Reading a nanobody interface with a DUF190 protein

A lysine stood out on the mostly helical binding site of the target, a DUF190 domain-containing protein from Nitrospirota. In the starting model it paired with two acidic side chains of the binder, a nanobody, while also lying against two phenylalanines. All structures and verdicts on interface quality were computed, and none was tested by experiment.

Target sequence: MVYSLKRYFQFKNSAQAGAFLEIANIYGKGRVLGSVVIYEASLEFMVWRKLENLAKMVSECPVRDIDIYKMTSQAGFKAFRKVSQ

Starting nanobody: QVQLVETGGGLVQPGGSLRLSCAASGFNFKFWAMGWARQVPGKGLEWVSYIDFEGKTKYQSSVKGRFTISRDNAKSTVYLQMNSLKPEDTAVYYCARILLFGLSFDSTRKGDFWGQGTQVTVSS

Folding the sequences together gives this model.
Amino acid sequence: MVYSLKRYFQFKNSAQAGAFLEIANIYGKGRVLGSVVIYEASLEFMVWRKLENLAKMVSECPVRDIDIYKMTSQAGFKAFRKVSQ
Amino acid sequence: QVQLVETGGGLVQPGGSLRLSCAASGFNFKFWAMGWARQVPGKGLEWVSYIDFEGKTKYQSSVKGRFTISRDNAKSTVYLQMNSLKPEDTAVYYCARILLFGLSFDSTRKGDFWGQGTQVTVSS
């Protein structure tokens, strides 16, 4: 079952917010406002649960352990399908 | 700037073992799912195994029980321990950064970056 939600993810700083959004933007639409990620997506329950678990892990990560990379909107997605044997 | 470099491939006899390593850089490795795929000559890519950021693992049925995926977040490295190797395991093995803990586990696996591959050959 797919759930369409608007969620706010509160972090301790903008580095954490950026690290979370780098991944979450693959599955939905988000933006950073200070230390908060404002996020919308239509996802299965298990994917929402995974995003919530990711947010918890990121929020526990000290800023010194988060590398800051330039974010790009470019994404090349390739599907690995199970091939017939 | 994302870079994945596989090592550990080689020639091995049936029943032997190999350990593949994938050194990752250019992203916050500990927050990403990682996986292995393989290319058998004349066939398409097929997924082998993945490990998510929580350490949960999945395996293709043909390798389950013989292969073990693991990760070391401190070294930004993912491993594939391959035991009881068979000639049908002969392939180029690729490490990939996996995008999907997705809507249907069995239908797709998506990687956005992958390495150059390492050859594994299982032959008498």

Numbering ran sequentially along each chain, without an antibody scheme. The lysine was target K50, and its partners were binder D52, E54 and F53 in CDR2 and F101 in CDR3. In CDR1, F31 and W32 covered neighbouring, largely nonpolar surface. Each step changed the parent sequence, meaning the best design so far, and was compared with it.

Step 1 introduced N28T/R109P/G111Y, and the modelled interface improved. Threonine preserved the hydrogen bond from CDR1 position 28 to the backbone of target D67, while the two CDR3 positions gave up marginal contacts around target F80. Binder F27 gained a backbone hydrogen bond to target D67, and binder K30 lost its bond to target D65. No single change could be credited, and all three entered the parent sequence.

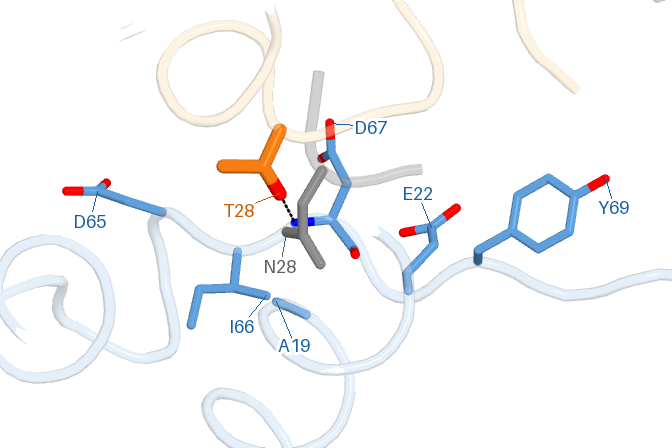
N28T is shown near target D65, I66 and D67, with the old side chain gray, the new one orange and target residues blue. Dashes in these pictures mark polar contacts in a single prediction; a bond that most other predictions lack is treated as absent in the text.

With K30Q/L99P/F113Y in step 2, the modelled interface deteriorated sharply. Binder K30 had rested on target M57 and C61, and L99 in CDR3 on target I26, whereas binder F113 had no lasting partner. Proline restricts the backbone and may have distorted CDR3. The variant could not be placed reliably, so its new contacts were unknown.

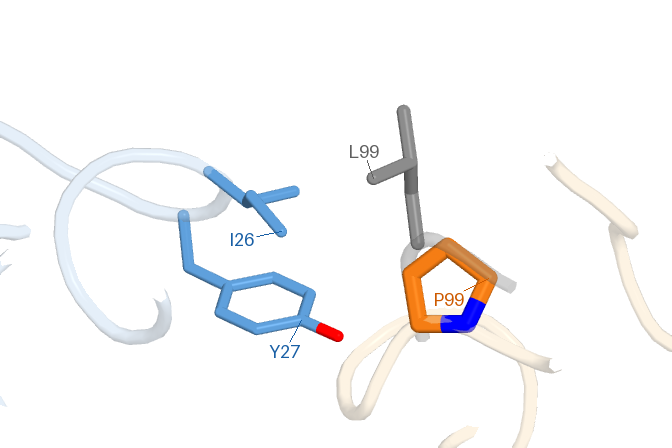
L99P is shown beside target I26 and Y27.

Step 3, E54R/F101Y, brought a large deterioration. Binder E54 had formed a salt bridge with target K50 and a hydrogen bond with target N53. Binder F101 had nestled among target I23, Y27, V47, K50, L51 and L54. No dependable pose emerged, but either a positive charge facing the lysine or a hydroxyl in that greasy pocket could have been costly.

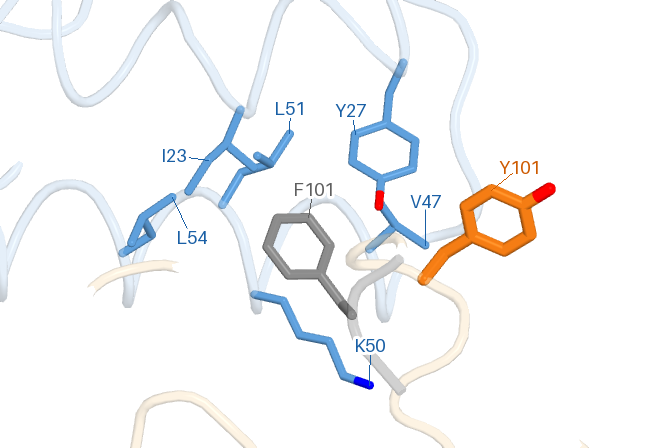
F101Y appears among target I23, Y27, V47, K50, L51 and L54.

In step 4, F53H/F101L/S104R made the modelled interface much worse. Binder F53 had covered target K50, N53 and L54, while binder S104 only grazed target M46 and V47. A more polar ring at 53 and a smaller side chain at 101 plausibly weakened the packing around the lysine, although the variant's position was uncertain.

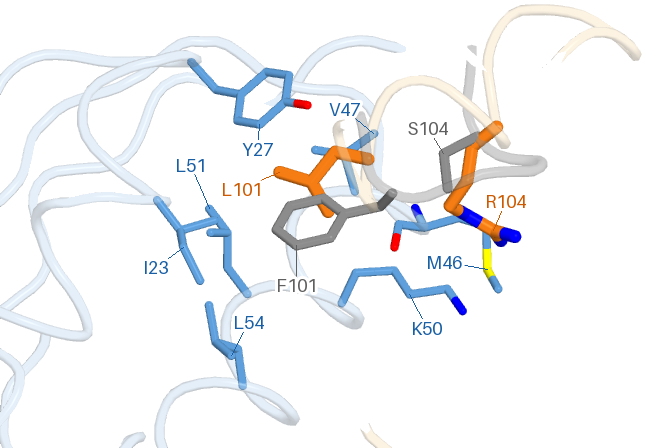
F101L and S104R are drawn with target Y27, M46, V47 and K50.

Step 5 combined W32F/R97E/F101Q, and the modelled interface deteriorated severely. Binder W32 had spanned target E22, I23 and I26, with R97 of CDR3 just reaching the same glutamate. The changes shrank a ring, put an acid near an acid and offered an amide to a nonpolar pocket. Any of these might explain why no convincing pose was found.

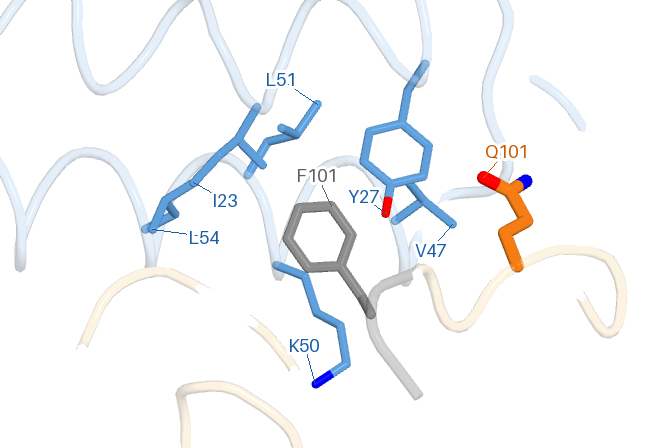
F101Q is overlaid on the parent's pose near target I23, Y27 and L51.

K30R/L99P/F105L followed in step 6, with a steep deterioration. Arginine kept the charge at binder position 30, but leucine removed a CDR3 ring that had leaned on target Y27 and V47. As in step 2, the binder could not be placed with confidence, casting suspicion on the shared proline without isolating it.

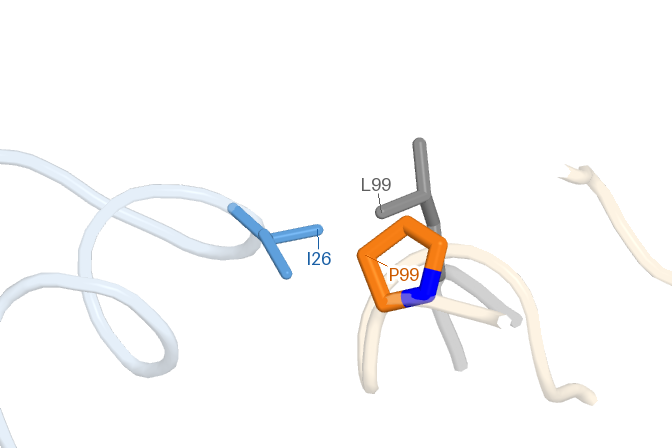
L99P is overlaid on the parent's pose beside target I26.

Under K30T/L100T in step 7, the modelled interface deteriorated greatly. L100 in CDR3 had hydrogen-bonded to target Y27 through its backbone. Threonine, short and branched near the main chain, may have disturbed that geometry or, at binder position 30, fallen short of target M57 and C61. The model was too uncertain to tell.

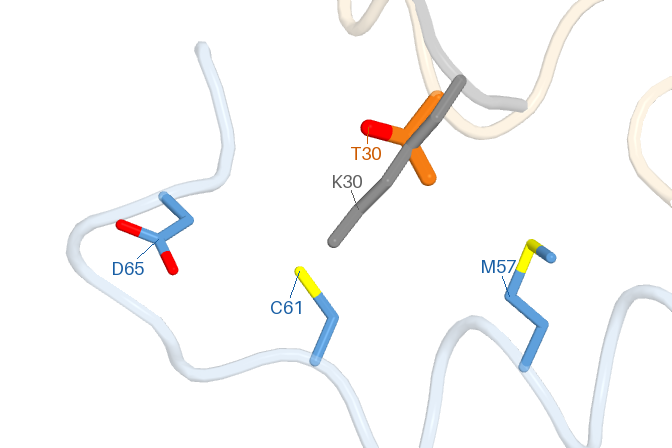
K30T is shown with target M57, C61 and D65.

Step 8 made the changes W32I/R97H/F101W, and the predicted deterioration was again large. Isoleucine removed the broad ring over target I23 and I26, and histidine replaced the arginine beside target E22. Tryptophan may have been too bulky for the pocket by target Y27, though no trustworthy pose was available to show a clash.

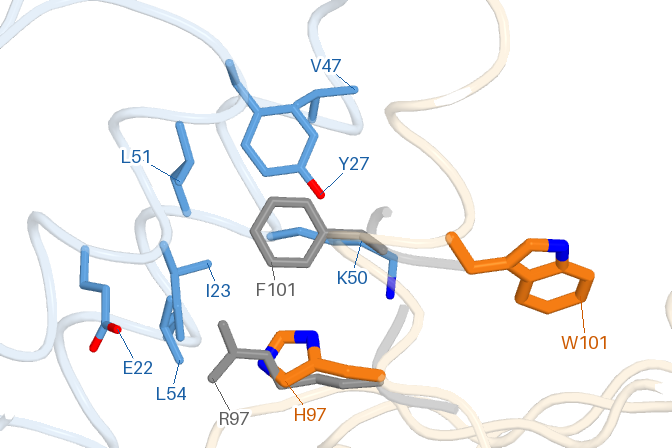
F101W and R97H are overlaid on the parent's pose near target E22, Y27, V47 and K50.

Step 9, L100F/F105L, left the modelled interface far poorer and the pose unresolved. Both CDR3 residues had contacted target Y27, position 100 through its backbone and 105 by packing. Because the swap preserved composition, the placement of each hydrophobic side chain appeared to matter.

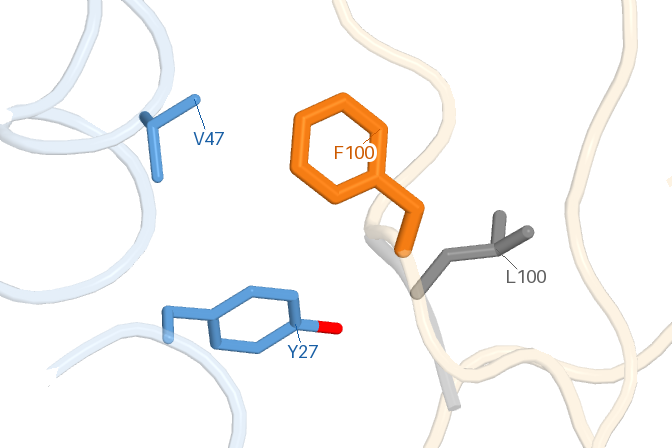
L100F appears next to target Y27 and V47.

After F31I/L100Y/F101Q in step 10, the modelled interface deteriorated heavily. Binder F31 had occupied a patch formed by target A19, M57, V58, C61 and I66. Losing that ring together with binder F101 probably stripped away much nonpolar packing. With no credible pose, the role of the new tyrosine remained unclear.

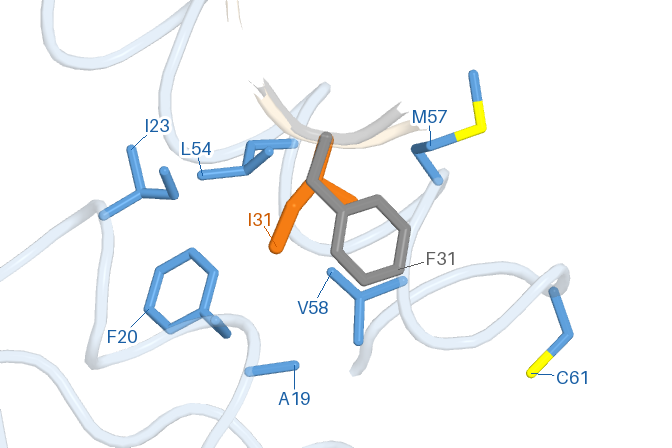
F31I is drawn among target A19, L54, M57, V58 and C61.

E54L/F101L/F113H, in step 11, also caused a major deterioration and left the binder's placement in doubt. Leucine at binder position 54 could supply neither the salt bridge to target K50 nor the hydrogen bond to target N53. At 101 it lacked the flat ring that had fitted the pocket. Binder F113 had no persistent contact to lose.

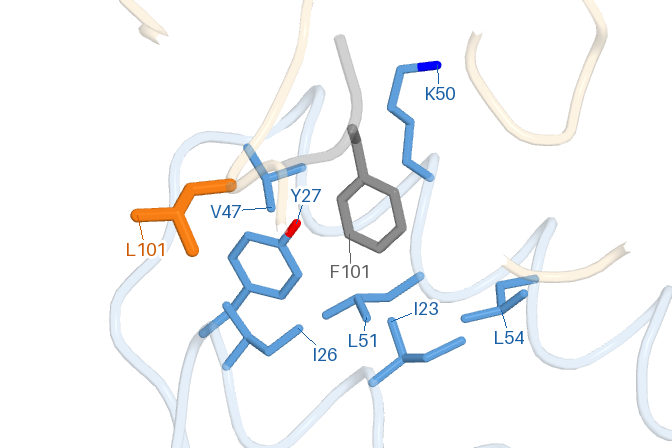
F101L is overlaid on the parent's pose among target I23, Y27, V47 and K50.

For F27H/F113K in step 12, the modelled interface deteriorated drastically, with no reliable pose. The contacts did not explain this well, since binder F27 had reached target D67 only through its backbone. One or both phenylalanines may instead have supported the nanobody's own loops.

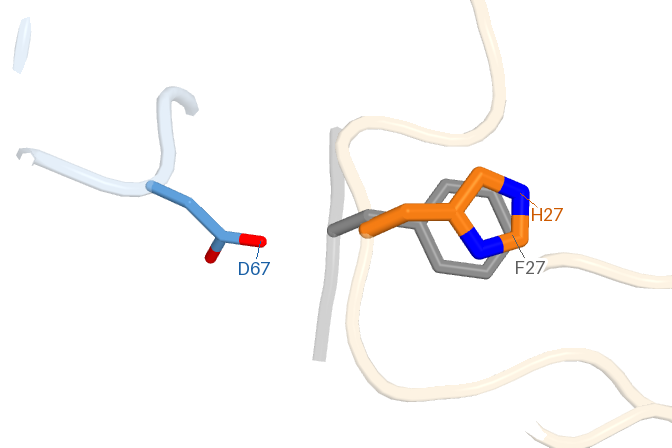
F27H is shown beside target D67.

Step 13 carried F27N/F101A/F113L and produced a far worse modelled interface. Alanine left only a methyl group where binder F101 had filled the space between target Y27 and L51. An empty pocket was a plausible cause, but the pose was indeterminate, and binder position 27 had again lost its phenylalanine. The parent sequence remained that of step 1.

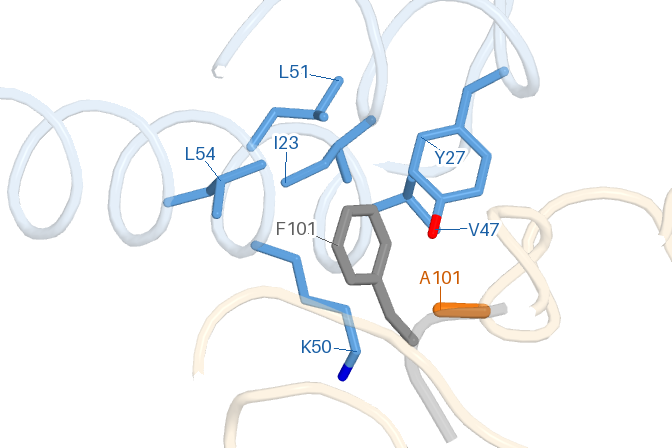
F101A appears among target I23, Y27, V47 and L51.

With L100G/P109R in step 14, the modelled interface improved greatly. Binder G100 lost the backbone hydrogen bond and only brushed target I26 and Y27, while the restored R109 found no steady partner. The pose shifted, bringing binder L103 onto target V47 and taking binder K30 off target M57. Glycine may have let CDR3 settle in a way that leucine, threonine and the aromatics could not, although its effect was not separated from the arginine's. Both changes were kept.

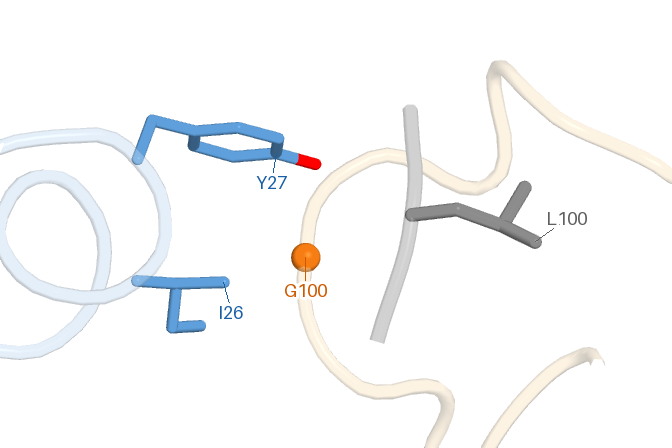
L100G is shown near target I26 and Y27, with the earlier binder laid onto the variant's pose.

Step 15 introduced E54D/S107A/F113Y, which improved the modelled interface. The shorter aspartate kept the salt bridge to target K50 but let go of target N53. In CDR3, position 107 still made no stable contact, and 113 traded packing against target M71 for a faint touch on target F80. As the pose moved, binder F53 gained packing on target K50 and binder F101 on target V47, perhaps accounting for the benefit. This variant became the parent sequence.

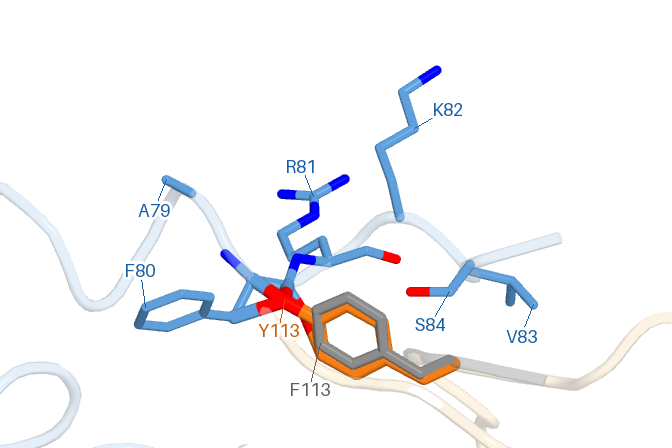
F113Y is shown near target F80 and V83, with the earlier binder laid onto the variant's pose.

In step 16, G26D/F31Y/Y113F caused the modelled interface to deteriorate. Binder Y31 retained target A19, L54, M57 and V58 but lost C61, and positions 26 and 113 lost their glancing contacts. In the shifted pose, binder F27 and T28 no longer bonded to target D67, and binder K30 left target C61. The added hydroxyl, or the new acid near target D67, may have displaced CDR1. These changes were dropped.

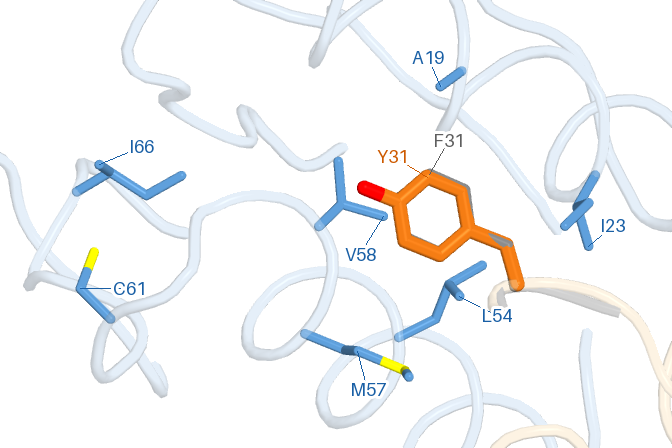
F31Y is drawn among target A19, L54, M57, V58 and C61.

The best design was therefore that of step 15, which differed from the start by N28T/E54D/L100G/S107A/G111Y/F113Y. Its interface was confidently predicted and ranked far above the starting one.

Final nanobody: QVQLVETGGGLVQPGGSLRLSCAASGFTFKFWAMGWARQVPGKGLEWVSYIDFDGKTKYQSSVKGRFTISRDNAKSTVYLQMNSLKPEDTAVYYCARILGFGLSFDATRKYDYWGQGTQVTVSS

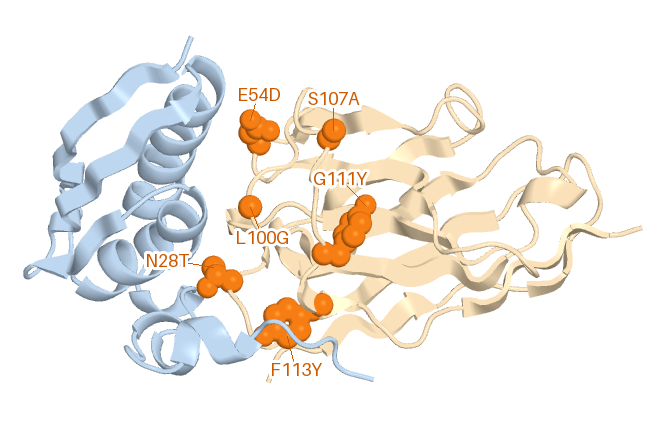
The final complex is shown with the target pale blue, the binder pale orange and side chains that differ from the start as orange spheres.

Overall, the predictions favored aromatic side chains against the target's helices: binder F101 in the pocket around target Y27, V47 and L51, F31 against target A19, M57 and V58, W32 over target I23 and I26, and F53 alongside target K50. They also favored acids at binder positions 52 and 54 for that lysine, and CDR1 hydrogen bonds to target D67. The preferred CDR3 kept hydrophobic L99, L103 and F105, with glycine at 100 accompanied by arginine at 109.

The models argued against replacing binder F101, whether with something larger, smaller or more polar, and against proline at 99, loss of the acid at 54, polar residues at 27 and substitutes for F31. Because every step bundled several changes, each of these warnings was an inference from combinations.